# Mutating a nanobody against a response regulatory domain

The target was a response regulatory domain-containing protein from unclassified Elusimicrobiota, possibly just one domain of the full protein. The site was a surface of helices and loops beside a strand, with exposed hydrophobic side chains and several charged residues.

Target sequence: MAEEIKIKVIAVDDDETILDIYETGLAADGYDIKTFFSPKKAKEYFSALKPGEAPHVILMDIMMPGIDGISLMHDIHSMDNTAHVPIIAVSGLSDAATLNDALLFGAMDYMVKPFEMETLEAKIKRAFELAQKRAPKPN

Starting nanobody: QVQLVESGGGLVQPGRSLRLSCAASGYAVEDGFNAWYRQAPGKQRELVASINAAGITAYADSVKGRFTISRDNGKNTVYLQMNSLKPEDTAVYYCNVGILRYWGQGTQVTVSS

Predicted starting complex, target first:
């Protein structure tokens, strides 16, 4: 039986209740979860990553004050070490404009709060699987 | 080496259609983010349409309902179908794959009477 890869997830959200749900729920289901309350601190963390340290999936709240989530998503995609990491945009809004903007600027998928953990995990797993199909390895 | 070859631009009258093509080599369009940008004279380059690895499409408000992004994975090609063209759509259109990573040289679209 092949050993399952522990999926590394980083979540950025200014709602401590949501972060607690991620930390307790995803850890219980075998994920390696790290959370950030502050988009500024998350940006600093991503900017300092070394090769091989990138997460497999990022959960990004797109409606945070200050550095908004769409801007942070753009920054992450501009960094060599994280450019390939799929981002799932998460929002308490379901309006088409917010969804369109997240997708237009490169989100892999979108999740509306409140959500069921089963649905969130399915989206994380799909994003991970799609990222595994990225550009061919060098010879 | 990734190469993108854009085609399909030209001069057309308002209300007509054009289909832009971006043929890629060295990068599989199916596996990533594909987008069309445009840049009018004196303006910043703007994102017009995108399609992600999951096949989900998105559009800038200015083109929604008139433009359609698609891809043909068998030909490794990304398309932009542009209907109901307006003079305001006049720009150089650029194909982008890999979220800002790889760019074509651009194809001119001019919409005028």
């Amino acid at each position: 039986m092949a050993e399952e890869i522990k999926i590394k997830v980083i979540a950025v959200d200014d709602d401590e209740t949501i972060l607690d749900i991620y930390e307790t729920g995803l850890a219980a289901d075998g994920y390696d979860i790290k959370t950030f309350f502050s988009p500024k601190k998350a940006k600093e963390y991503f900017s300092a990553l070394k090769p091989g340290e990138a997460p497999h999936v990022i959960l990004m709240d797109i409606m945070m004050p200050g550095i908004d989530g769409i801007s942070l998503m753009h920054d992450i995609h501009s960094m060599d070490n994280t450019a390939h990491v799929p981002i799932i945009a998460v929002s308490g809004l379901s309006d088409a404009a917010t969804l369109n903007d997240a997708l237009l600027f490169g989100a892999m998928d979108y999740m509306v709060k409140p959500f069921e953990m089963e649905t969130l995990e399915a989206k994380i797993k799909r994003a991970f699987e799609l990222a595994q199909k990225r550009a061919p390895k060098p010879n | 080496q990734v190469q993108l070859v854009e085609s399909g631009g030209g001069l057309v009258q308002p209300g007509r259609s054009l289909r832009l093509s971006c043929a890629a080599s060295g990068y599989a369009v199916e596996d990533g983010f594909n987008a069309w940008y445009r840049q009018a004279p004196g303006k910043q380059r703007e994102l017009v349409a995108s399609i992600n690895a999951a096949g989900i499409t998105a559009y800038a408000d200015s083109v929604k309902g008139r433009f359609t992004i698609s891809r043909d994975n068998g030909k490794n090609t990304v398309y932009l179908q542009m209907n109901s063209l307006k003079p305001e759509d006049t720009a150089v259109y650029y194909c982008n794959v890999g979220i800002l990573r790889y760019w074509g040289q651009g194809t001119q679209v001019t919409v005028s009477s």

Every structure and every effect on binding here came from computer prediction, not from laboratory measurement. Residues are numbered sequentially along each chain, not by an antibody scheme.

At the start, the binder's Phe33 and Leu47 lay against the target's Leu104 and Phe105, CDR2 ran alongside target residues 100 to 108, and CDR3 reached the target's His74 and His77. Each design made one mutation in the parent sequence, the best binder up to that point.

## Threonine in place of Asn52

For binding to the target, threonine in place of Asn52 was predicted to be highly detrimental. This CDR2 asparagine had hydrogen-bonded to the backbone of the target's Ala107 and Met108, and the variant had no reliable placement. Threonine is polar too, but probably too short to reproduce those bonds. Asparagine stayed.

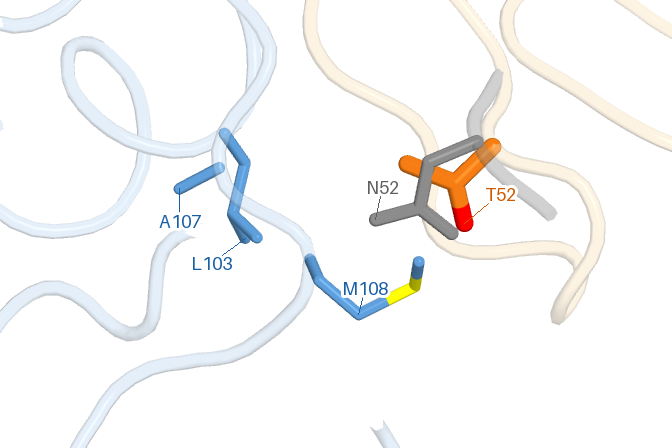
Threonine in place of Asn52, overlaid on the parent's pose near target Leu103, Ala107 and Met108, with the old side chain gray, the new one orange and target residues blue. Throughout, dashed lines are the polar contacts of just the one model drawn; a bond that most other predictions lack is treated as absent in the text.

## Serine in place of Ala53

Serine in place of Ala53 left the nanobody a much weaker predicted binder. The alanine, in CDR2, had rested against the target's Met108, whereas the variant could not be positioned with confidence. That contact alone hardly explained so large a cost for one added hydroxyl. The mutation was dropped.

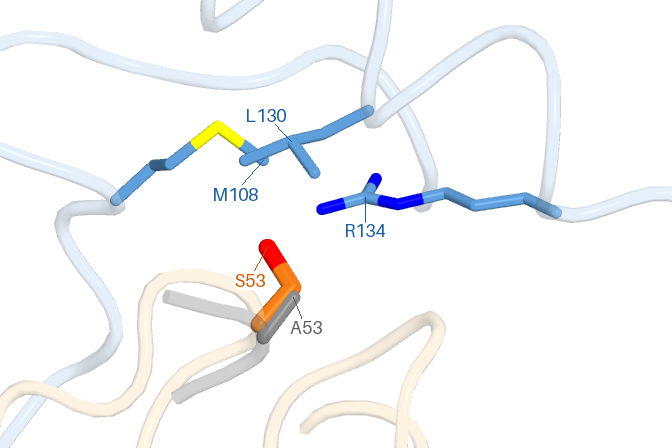
Serine in place of Ala53, with target Met108, Leu130 and Arg134.

## Aspartate in place of Asn34

With aspartate in place of Asn34, the computed affinity stayed about where it was. Neither residue at this CDR1 position touched the target consistently, which may be why the charge mattered little. The binder's Leu100 lost its contact with target His74, and the parent sequence was retained.

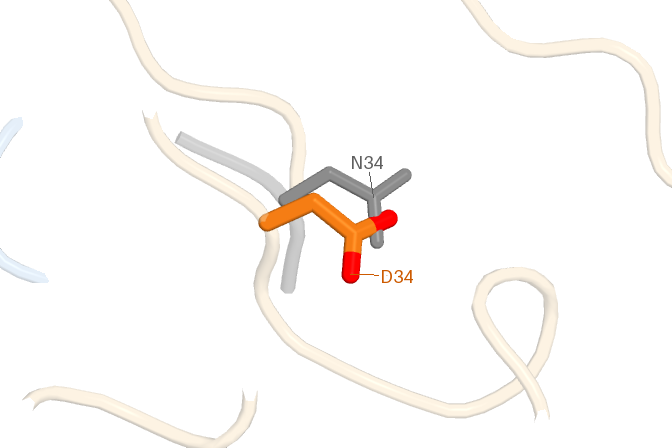
Aspartate in place of Asn34, with no target residue close enough to draw.

## Leucine in place of Ala54

For the variant with leucine in place of Ala54, predicted binding improved. Alanine, in CDR2, had only grazed the target's Met108, Arg126 and Leu130. Leucine packed against all three and Asp109, apparently filling space that a methyl group could not. Elsewhere, the binder's Ile56 gained contact with target Tyr110, while its Leu100 left target His74. This became the parent sequence.

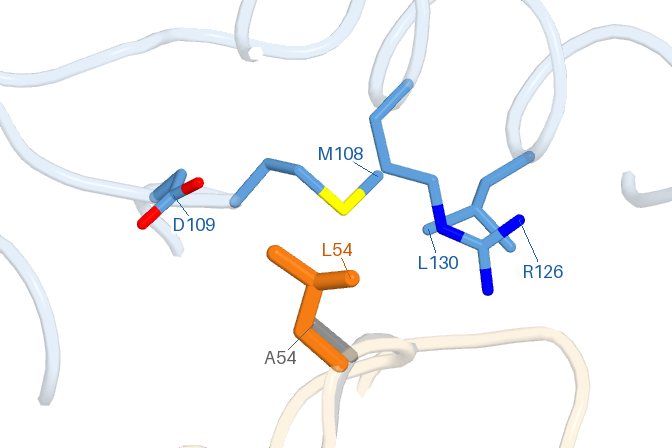
Leucine in place of Ala54, with target Met108, Asp109, Arg126 and Leu130.

## Histidine in place of Leu54

Histidine in place of Leu54 was strongly detrimental to modelled binding. Leucine's packing gave way to an uncertain arrangement of the complex. A flat, polar ring presumably suited the surface around the target's Met108 and Leu130 less well than an aliphatic side chain. Leucine was kept.

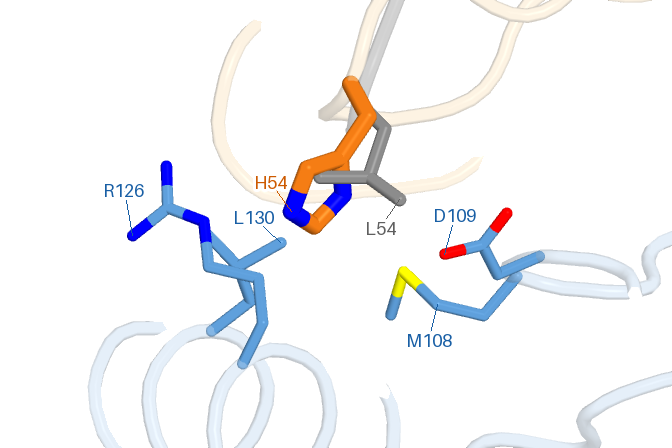
Histidine in place of Leu54, overlaid on the parent's pose near target Met108, Asp109, Arg126 and Leu130.

## Arginine in place of Asp31

Arginine in place of Asp31 made the nanobody a weaker binder in the prediction. The CDR1 aspartate had brushed the target's Lys133 and Arg134, while arginine only brushed target Leu130. Reversing the charge beside two basic residues was probably unfavorable, even though the binder's Leu100 regained target His74. The parent sequence stood.

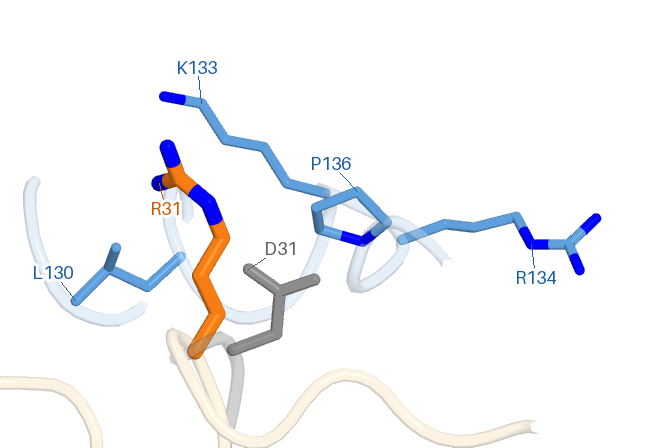
Arginine in place of Asp31, with target Leu130, Lys133, Arg134 and Pro136.

## Arginine in place of Phe33

With arginine in place of Phe33, the expected affinity fell. The CDR1 ring had covered the target's Leu104, Phe105 and Gly106. Arginine kept the Gly106 contact and hydrogen-bonded to the Leu104 backbone, but gave up the hydrophobic packing, a likely source of the cost. The binder also gained a backbone hydrogen bond from Asp31 to target Arg134, and its Ile56 lost target Tyr110. Phenylalanine remained.

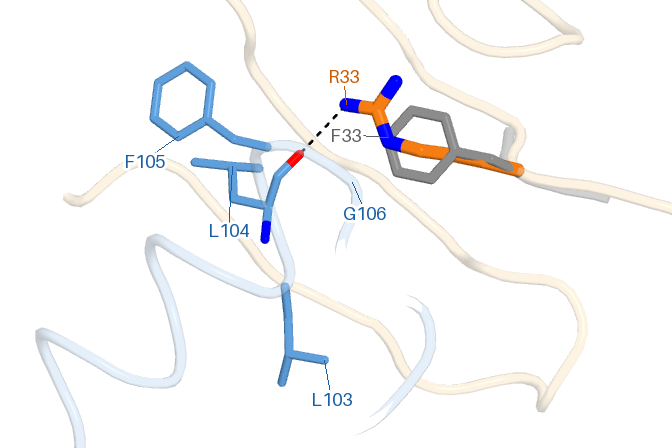
Arginine in place of Phe33, with target Leu103, Leu104, Phe105 and Gly106.

## Isoleucine in place of Phe33

For the variant with isoleucine in place of Phe33, predicted binding deteriorated sharply. No dependable binding geometry emerged. Since even arginine had fared better, hydrophobicity alone seemed insufficient, and covering target residues 104 to 106 may have required reach or a flat face. The mutation was discarded.

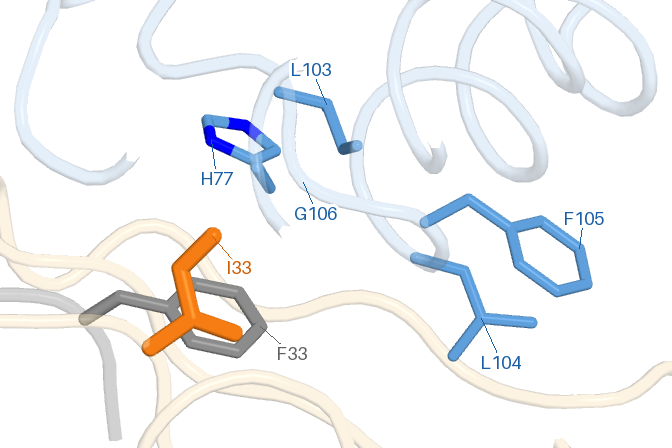
Isoleucine in place of Phe33, with target His77 and residues Leu103 to Gly106.

## Isoleucine in place of Leu100

For modelled binding, isoleucine in place of Leu100 was beneficial. This CDR3 leucine had only skimmed the target's His74 and Ser78, whereas isoleucine settled against Ser78. The binder's Ile56 meanwhile lost target Tyr110, so the contacts offered no clear explanation for the gain. This design became the parent sequence.

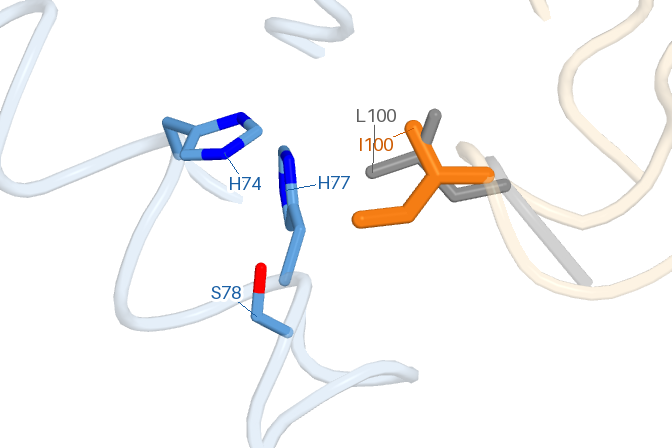
Isoleucine in place of Leu100, with target His74, His77 and Ser78.

## Glycine in place of Ile100

Glycine in place of Ile100 left the nanobody about as good a predicted binder. The contact with target Ser78 vanished, while the binder's Asp31 gained a backbone hydrogen bond to target Arg134. Packing at position 100 therefore looked dispensable, or at least easy to offset. Isoleucine was retained.

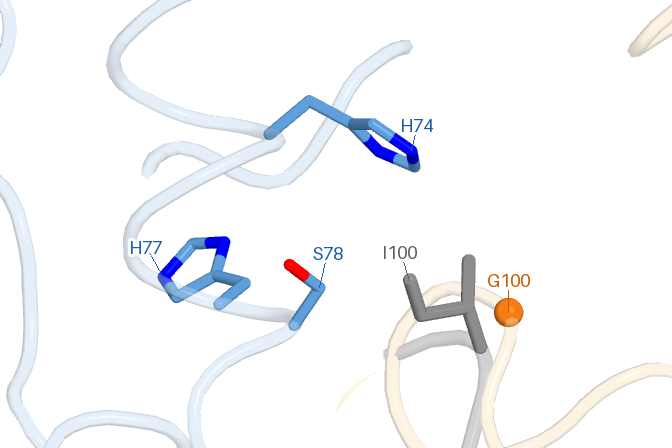
Glycine in place of Ile100, with target His74, His77 and Ser78.

## Glycine in place of Ser50

With glycine in place of Ser50, the computed affinity fell steeply. This CDR2 serine had hydrogen-bonded to the backbone of the target's Leu103 and Leu104 and packed against Leu104. Without it, the nanobody's position became uncertain. Glycine lacks the hydroxyl and loosens the chain, and either could have contributed. Serine stayed.

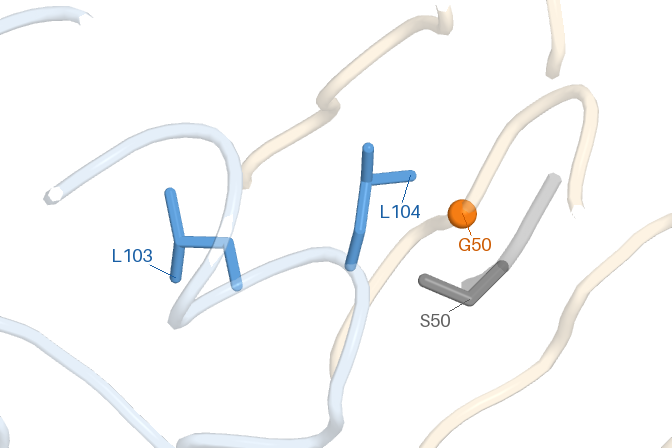
Glycine in place of Ser50, with target Leu103 and Leu104.

## Valine in place of Phe33

For the variant with valine in place of Phe33, modelled binding worsened greatly, and no convincing complex formed. Like isoleucine, valine is short and branches next to the backbone, so it probably could not replace the ring over target Leu104, Phe105 and Gly106. The parent sequence was unchanged.

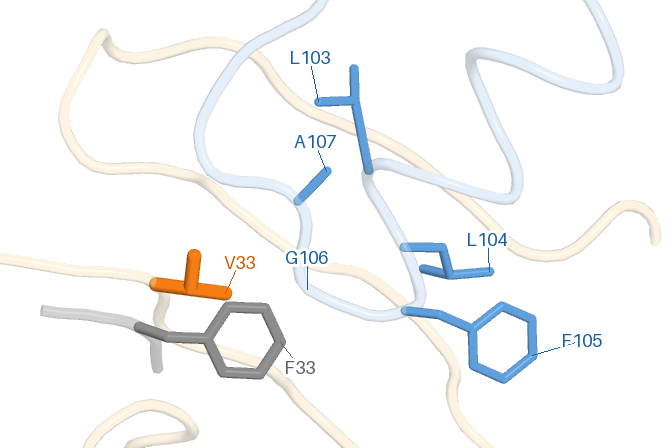
Valine in place of Phe33, with target residues Leu103 to Ala107.

## Serine in place of Leu54

Serine in place of Leu54 was very detrimental to predicted binding. It exchanged leucine's packing for a hydrogen bond to the backbone of target Met108 and another from its own backbone to target Arg126. The binder's Asn52 and Ile56 also gained contacts with target Met108 and Asp109, respectively. These additions did not compensate, which, alongside the histidine result, suggested a preference for a nonpolar side chain. Leucine remained.

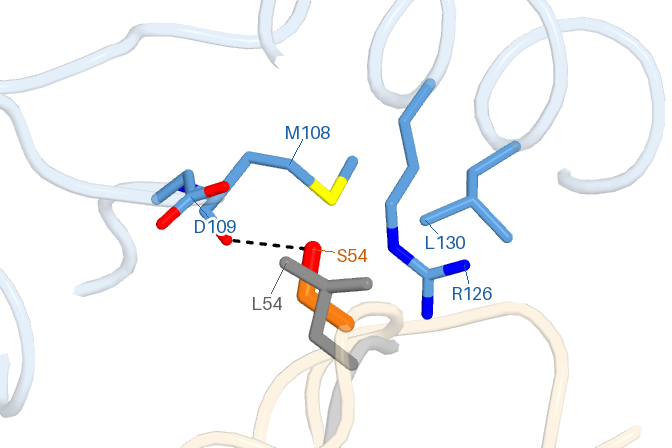
Serine in place of Leu54, with target Met108, Asp109, Arg126 and Leu130.

## Asparagine in place of Ile99

Asparagine in place of Ile99 left a binder that was expected to be weaker. The CDR3 isoleucine had packed against the target's His77 and Gly106. Asparagine still touched His77 and hydrogen-bonded to it and to the target's Ala83 backbone, but lost Gly106, while the binder's Ala53 lost target Met108. Burying an amide costs hydration, which the new bonds may not have repaid. The mutation was set aside.

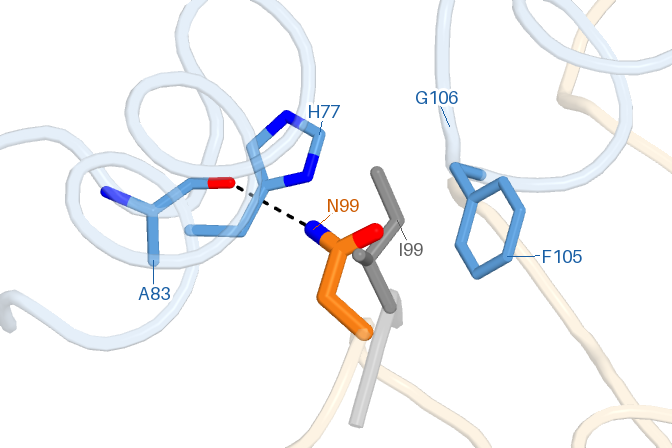
Asparagine in place of Ile99, with target His77, Ala83, Phe105 and Gly106.

## Aspartate in place of Ala53

With aspartate in place of Ala53, the predicted affinity rose. Aspartate preserved alanine's contact with target Met108, added one with Leu130 and formed a salt bridge with Arg134, although the binder's Leu54 let go of Met108. Charge pairing could explain why aspartate helped where uncharged serine, tried in an earlier parent, had not. This became the parent sequence.

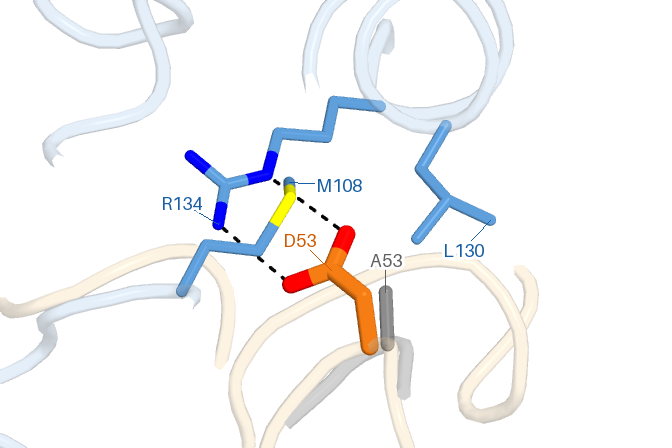
Aspartate in place of Ala53, with target Met108, Leu130 and Arg134.

## Phenylalanine in place of Asn52

For the variant with phenylalanine in place of Asn52, computed binding deteriorated severely, leaving no trustworthy pose. The bulky ring could not supply asparagine's hydrogen bonds to the backbone of target Ala107 and Met108. Together with threonine, it pointed to a need for the amide's particular geometry. Asparagine was kept.

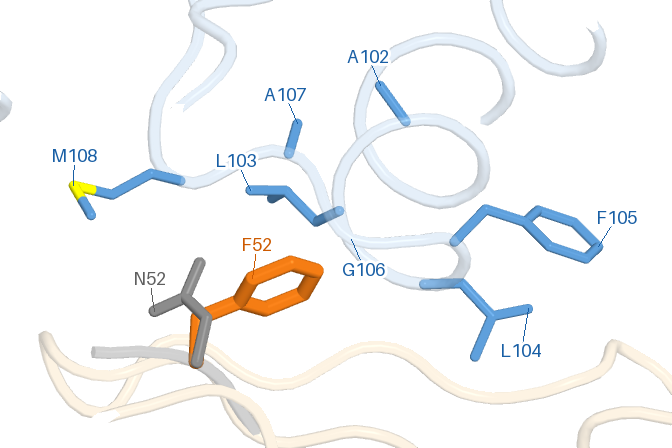
Phenylalanine in place of Asn52, overlaid on the parent's pose near target residues Ala102 to Met108.

## Threonine in place of Tyr59

For predicted binding, threonine in place of Tyr59 was roughly neutral. Both residues at this CDR2 position hydrogen-bonded to the target's Asn100 through their own backbone, which plausibly made the side chain unimportant. The parent sequence stayed as it was.

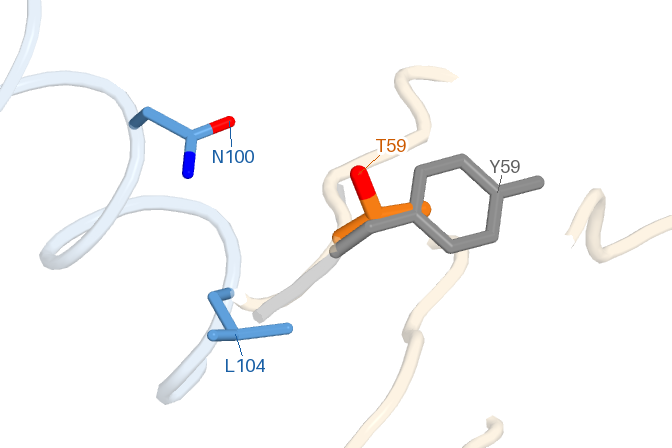
Threonine in place of Tyr59, with target Asn100 and Leu104.

## The resulting nanobody

The best design carried aspartate in place of Ala53, leucine in place of Ala54 and isoleucine in place of Leu100. It was predicted to bind far better than the starting nanobody, with a confidently modelled interface.

Final sequence: QVQLVESGGGLVQPGRSLRLSCAASGYAVEDGFNAWYRQAPGKQRELVASINDLGITAYADSVKGRFTISRDNGKNTVYLQMNSLKPEDTAVYYCNVGIIRYWGQGTQVTVSS

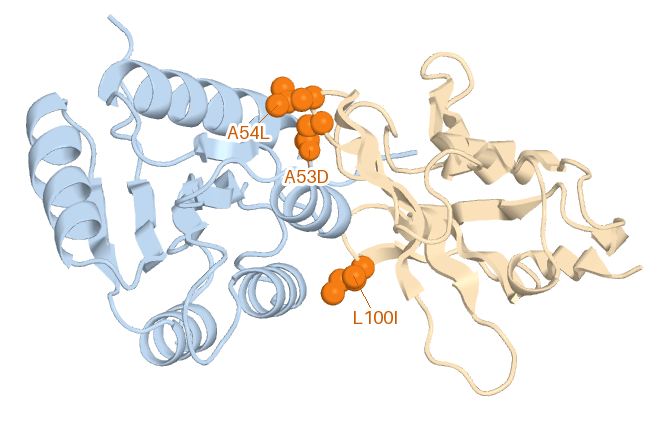
The final complex, with the target pale blue, the binder pale orange and the mutated side chains as orange spheres.

## What this target asked of a binder

The predictions favored an interface centered on target residues 103 to 108. On the binder, that meant an aromatic Phe33 over the target's Leu104, Phe105 and Gly106, with Ser50 and Asn52 hydrogen-bonding to the exposed target backbone. Leu47, Ile56 and Ala58 added packing but were never varied.

Around that center, the predictions favored aliphatic side chains at binder position 54, against target Leu130, and at 99, against target His77. They also favored acidic residues facing the target's basic patch: in the final model, the binder's Asp53 paired with target Arg134, and its Asp31 with target Lys137. Binder positions 34, 59 and 100 tolerated some change, though at 100 isoleucine did better than leucine.

The changes to avoid in the binder were replacing Ser50 or Asn52, short branched residues or arginine at 33, positive charge at 31, serine at 53, and polar residues at 54 or 99. At those last two positions, new hydrogen bonds did not make up for lost nonpolar packing in the predictions.